Nanobody variants against a bacterial pyridoxamine 5'-phosphate oxidase

Target, pyridoxamine 5'-phosphate oxidase: MTQEQILQFINSNPACHLATVEGDQPRVRGMLAYRADSSGLIFHTGKAKALAKQILLNKHVEVCFNSPDTQIRVAGLAEIVEDLDLKKEIVEARPFMKPWIEKHGYDLFIVFRLTQCQAAVWTMATNFEPTRYQKIC

Starting nanobody (VHH): QVQLAETGGGLVQPGGARTLSCAASESIEYMYAMGWYRQAPGKPRELVAEINFRGKTTYGDSLKGRFTISRDNAANTVNLQMNNLAPEDTALYYCNARVLDGDWLVDYWGQGTQVTVSS

The site combined target strand residues, including A15, G30 to L32, H44 and T45, with loop residue K49 and a helical stretch around P95 to E102. The binder's CDR1 and CDR2 lay against the helical part, while CDR3 spanned helix, strands and loop.

All structures and binding changes were computed, and none was confirmed by measurement. Numbering is sequential along each chain, with no antibody scheme. Each variant was made from and compared with the best binder so far, called the reference.

Variant 1 was D103→P. The aspartate had touched target M31, hydrogen-bonded to T45, formed a salt bridge with K49 and paired backbones with L32. Against the target, the variant was predicted to perform far worse than the reference. No reliable pose emerged. Proline has neither a carboxylate nor a backbone NH, so it probably could not sustain that polar network.

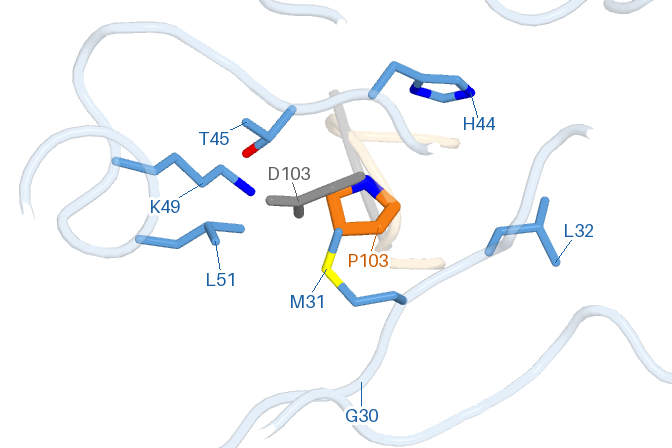
D103→P overlaid on the reference pose, with the old side chain gray, the new one orange and target residues, including L32, T45 and K49, blue. The close-ups each come from a single predicted structure, whose polar contacts are dashed; only those that persist from model to model count as bonds in the text.

Variant 2, G102→D, replaced a glycine whose backbone hydrogen-bonded to target H44. Its computed affinity came out about even with the reference. The aspartate kept that bond, touched target T45 and G46, and gained a salt bridge to K49 and a hydrogen bond to W100. Binder D101 lost its hydrogen bonds to those last two residues, suggesting that the neighbours had largely traded partners.

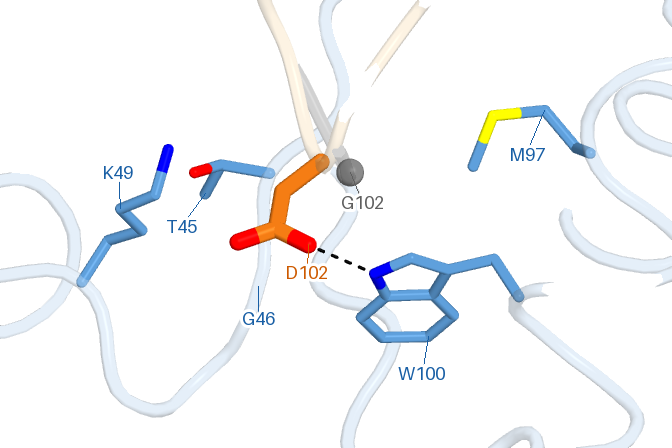
G102→D beside target T45, G46, K49 and W100.

Variant 3, M34→V, changed a CDR1 residue with no steady target contact. Predicted binding was stronger than for the reference, and the mutation was carried forward. Valine made no steady contact either, so the contacts did not explain the gain.

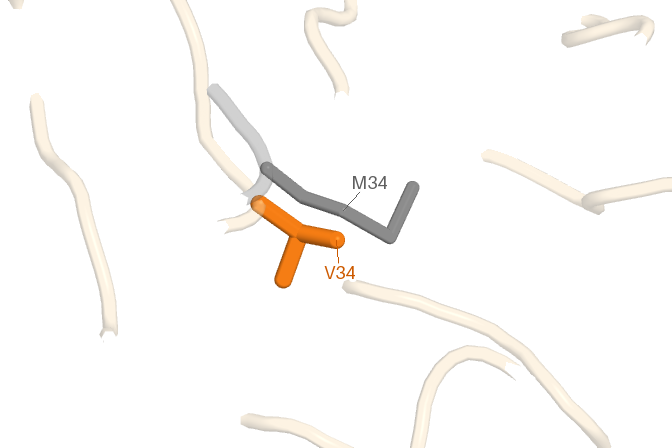
M34→V, with no target residue near enough to draw.

Variant 4 introduced G102→W at the glycine bonded to target H44. The result was a predicted improvement in binding, and this became the reference. Tryptophan kept the backbone bond and lay against target T45, G46, K49, M97, W100, H104, L108 and F109. Binder L100 gained a backbone bond to target W100, while binder L105 took over its contact with target L32. Burying the indole in this largely nonpolar pocket probably helped.

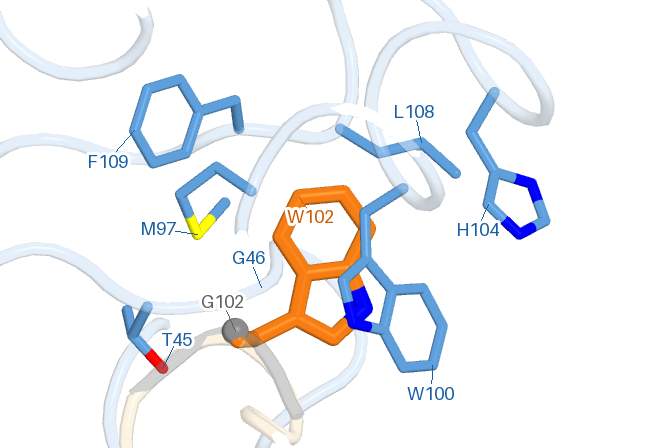
G102→W among target M97, W100, H104, L108 and F109.

Variant 5, W102→R, exchanged that pocket-filling ring for arginine. It made modelled binding far weaker, and the binder could not be placed with confidence. Since glycine and aspartate had been tolerated, losing the ring seemed an incomplete explanation. A buried positive charge near target K49 may have added to the cost.

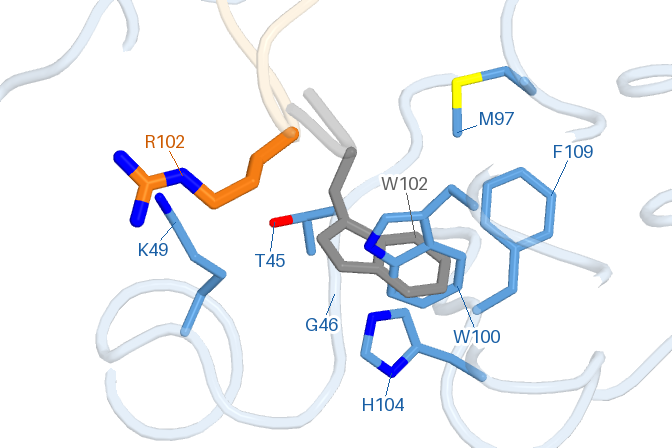
W102→R near target K49, M97, W100 and F109.

Variant 6 was T57→K, at a CDR2 position without lasting target contact. The binder was predicted to stick about as tightly as before. Lysine also stayed out of the interface, and the reference was unchanged.

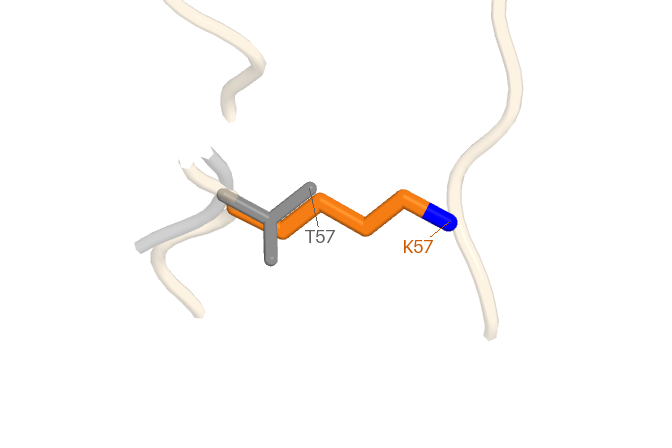
T57→K, with no target residue within drawing range.

Variant 7 was Y32→R/F53→Y/R54→K. Binder Y32 had rested on target F96, F53 had covered P95 and F96, and R54 had grazed A93. The variant performed worse than the reference in the prediction. R32 and Y53 kept the same partners, while K54 had no steady one. Losing aromatic packing between binder Y32 and target F96 was a plausible cause, though not an isolated one.

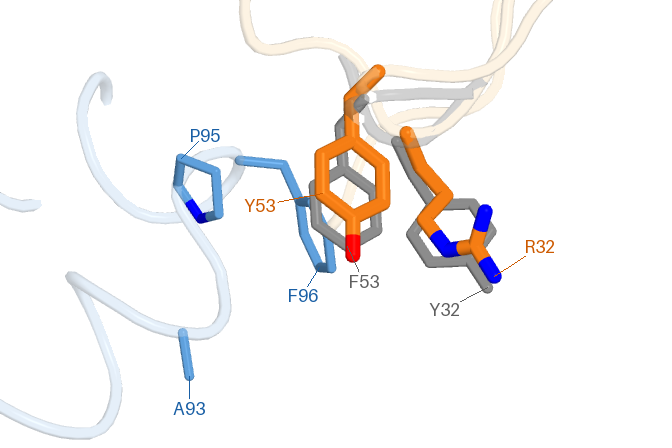
F53→Y and Y32→R against target A93, P95 and F96.

Variant 8 was A33→S/T57→K/L100→M. Of the old residues, only L100 had engaged the target, through packing with F96 and M97 and a backbone bond to W100. Predicted affinity came out ahead of the reference, and all three mutations were kept. Methionine preserved those contacts and added target L32 and H44, while S33 and K57 made none that lasted. Its flexible chain may have fitted better between strand and helix, but the credit could not be divided.

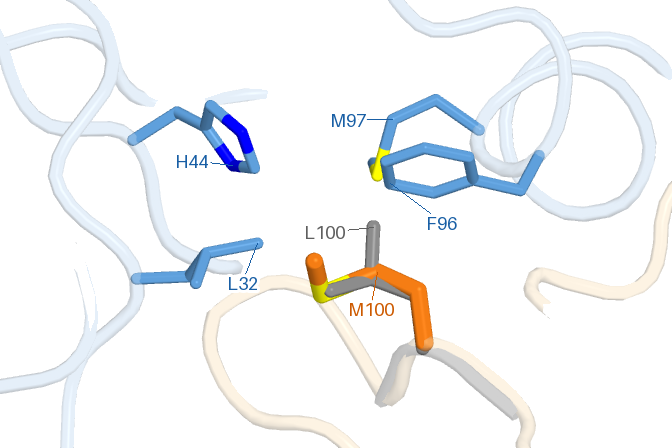
L100→M among target L32, H44, F96 and M97.

Variant 9 was Y32→F/M100→F/D101→N. Binder Y32 had touched target F96, M100 had sat among L32, H44, F96 and M97, and D101 had formed a salt bridge with K49. Computed binding strength was lower than for the reference. Both phenylalanines kept the existing partners, but N101 offered target K49 only hydrogen bonds, and binder W102 lost contact with that lysine. The missing charge or the rigid ring at binder position 100 could have been responsible.

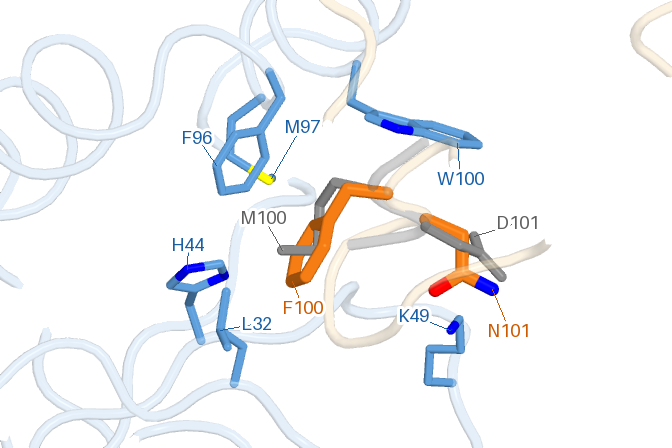
M100→F and D101→N with target L32, H44, K49 and F96.

Variant 10 introduced D103→W, removing the aspartate that engaged target M31, L32, T45 and K49. A steep decline in predicted binding followed, with no dependable pose. As with proline, the carboxylate's bonds were forfeited, and the indole was probably also too bulky.

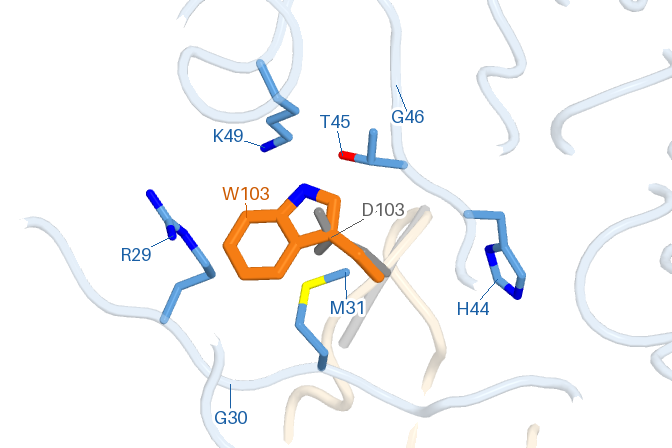
D103→W near target M31, H44, T45 and K49.

Variant 11 was M100→Y/D101→L/W102→I. These binder residues had supplied, respectively, packing between target L32 and F96, a salt bridge to K49, and the ring in the pocket by F109. Together the mutations made predicted binding far weaker. Y100 kept the packing and hydrogen-bonded to target H44, but L101 had no steady partner, and I102 filled less of the pocket and lacked the backbone bond to H44. Those losses probably outweighed the new bond.

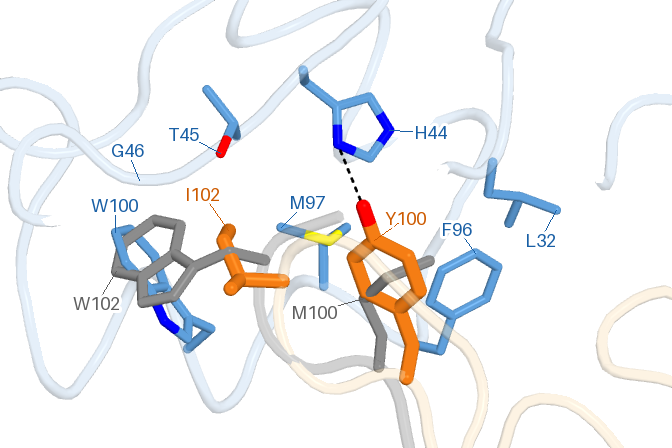
W102→I and M100→Y with target L32, H44, T45, F96 and W100.

Variant 12 was Y30→R/R98→K/W102→G. Binder Y30 had lain over target P95, K98 and P99, binder R98 had made no steady contact, and W102 had filled the pocket. The variant was predicted to stick more tightly and became the reference. R30 touched target P99 and formed a salt bridge with target E102, binder K98 stayed out of contact, and G102 kept only the backbone bond to target H44. Binder D101 again hydrogen-bonded to target K49 and W100. These polar contacts may have offset the emptied pocket. Since tryptophan had beaten glycine as a single mutation, the result did not show that removing it helped.

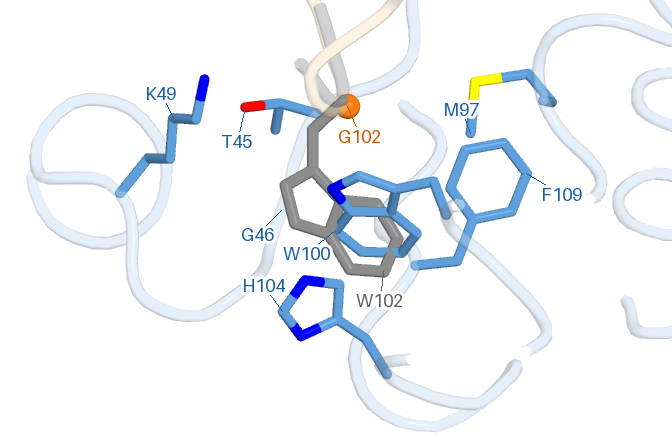
W102→G beside target K49, M97, W100, H104 and F109.

Variant 13 was D101→L alone. The aspartate had held target K49 by a salt bridge and a backbone bond, and had hydrogen-bonded to target W100. The variant was predicted to perform far worse than the reference and yielded no trustworthy pose. Leucine probably left the lysine facing a nonpolar group where it had met a countercharge.

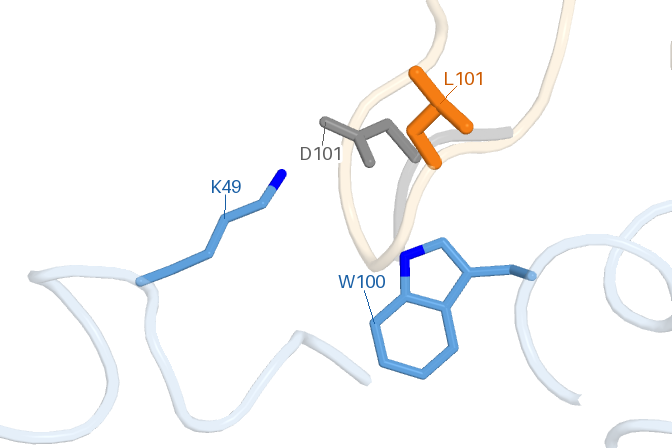
D101→L overlaid on the reference pose, with target K49 and W100.

Variant 14 was M31→L/M100→F/W104→Y. Binder M31 had brushed target F96, M100 had touched L32, H44, F96 and M97, and W104 had covered target A15, G30 and M31. Computed affinity came out far behind the reference. L31 still only brushed F96, F100 traded target L32 for W100, and Y104 traded target A15 for L32. Binder G102 lost its bond to target H44, and F53 its contact with P95, suggesting that the binder had shifted in its seat.

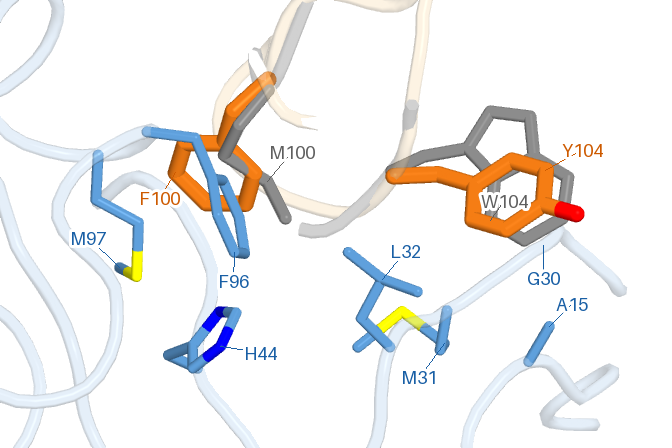
M100→F and W104→Y with target A15, G30, M31, L32 and F96.

Variant 15 was M100→F alone, replacing the methionine among target L32, H44, F96 and M97. Predicted binding was weaker than for the reference. The ring again reached target W100 and left L32, and binder D101 gained a backbone bond to W100. Phenylalanine had kept L32 in variant 9, so poorer shape fit seemed a more general explanation than that lost contact. The larger drop in variant 14 pointed to an added cost from its other mutations.

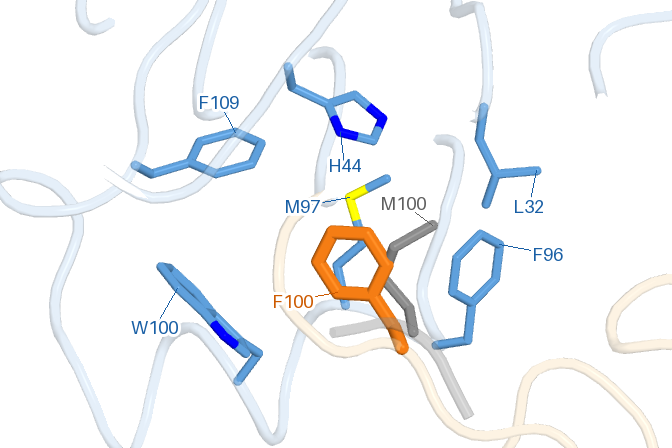
M100→F among target L32, H44, F96, M97 and W100.

Variant 16 introduced Y32→E where the tyrosine had rested on target F96. The result was a large decline in predicted binding, and the pose became uncertain. A carboxylate was probably a poor partner for the phenyl ring. Phenylalanine and arginine, which offer flat faces and more nonpolar surface, had both preserved this contact.

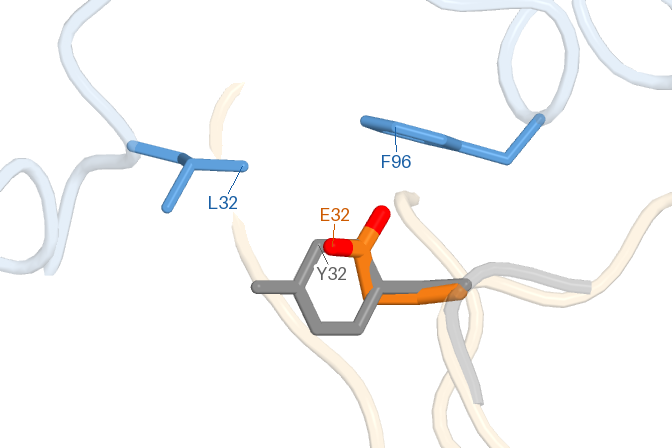
Y32→E overlaid on the reference pose, with target L32 and F96.

Variant 17 was R30→M/D103→R/W104→K. Binder R30 had paired with target E102, D103 with T45 and K49, and W104 had covered the strand surface around G30. The mutations made expected binding far weaker, leaving no reliable pose to inspect. Charge reversal beside target K49 was a likely contributor, though its effect could not be separated from the others.

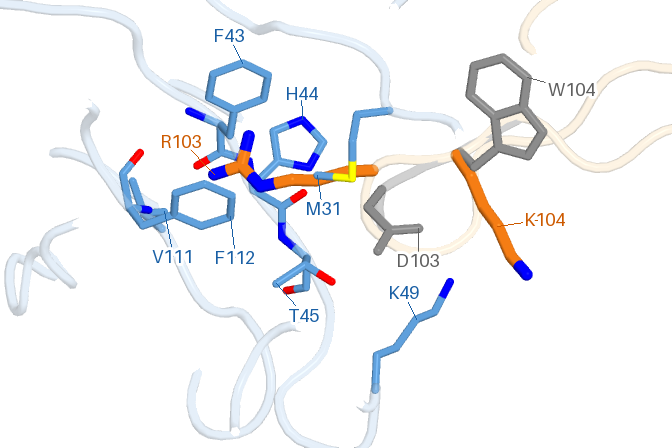
D103→R and W104→K overlaid on the reference pose, with target M31, H44, T45 and K49.

Variant 18 was R30→L/D101→E/W104→S. Binder R30 and D101 had formed salt bridges with target E102 and K49, and W104 had lain across target A15, G30 and M31. The binder was predicted to stick far less tightly. L30 touched target P95 and P99, E101 kept only a backbone bond to K49, and S104 merely grazed G30 and K49. Binder D103 also lost its backbone pairing with target L32. The combined loss of charge pairs and aromatic packing probably loosened the interface.

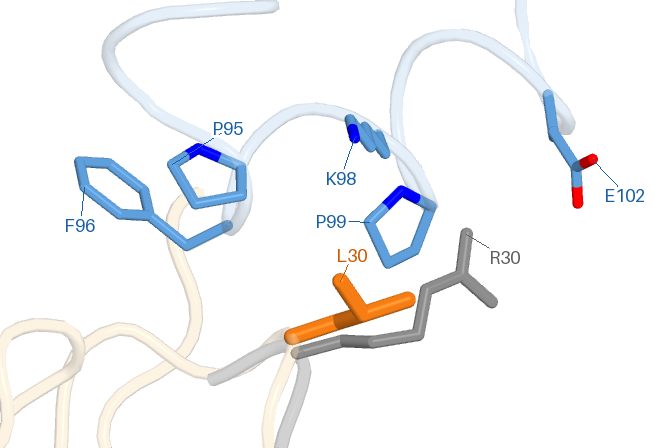
R30→L near target P95, K98, P99 and E102.

The best design was variant 12, which differed from the start by Y30→R/A33→S/M34→V/T57→K/R98→K/L100→M. It was predicted to bind far better than the starting nanobody, with a confidently modelled interface.

Final sequence: QVQLAETGGGLVQPGGARTLSCAASESIERMYSVGWYRQAPGKPRELVAEINFRGKKTYGDSLKGRFTISRDNAANTVNLQMNNLAPEDTALYYCNAKVMDGDWLVDYWGQGTQVTVSS

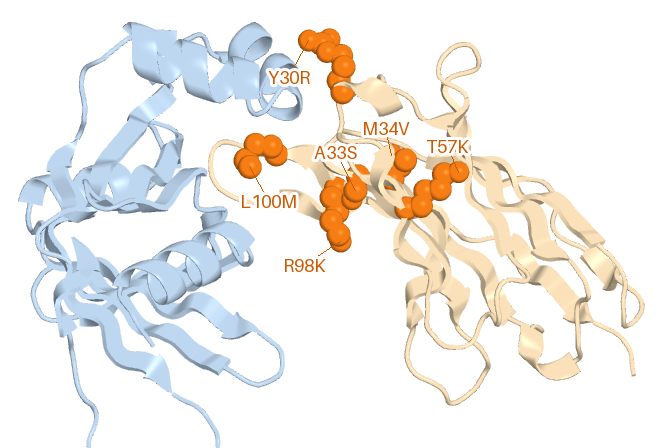
The final complex, with the target pale blue, the binder pale orange and side chains differing from the start as orange spheres.

Overall, the predictions favored aspartates at binder positions 101 and 103, both paired with target K49, with the CDR3 backbone bonded to target L32 and H44. Every variant that replaced either aspartate fared worse. Around this polar core they favored a flexible hydrophobic residue such as methionine at binder 100 and aromatic residues at 32 and 53 against target F96 and P95. Tryptophan at binder 104 over the target strands and arginine at 30 opposite target E102 also looked favorable, although these positions, like 53, were changed only in combinations. Binder 102 accepted glycine or aspartate and benefited from tryptophan, which the best design nevertheless did without. Valine at 34 helped for reasons the contacts did not reveal. The predictions argued against proline or bulk at binder 103, loss of charge at 101, arginine at 102, glutamate at 32 and an aromatic ring at 100.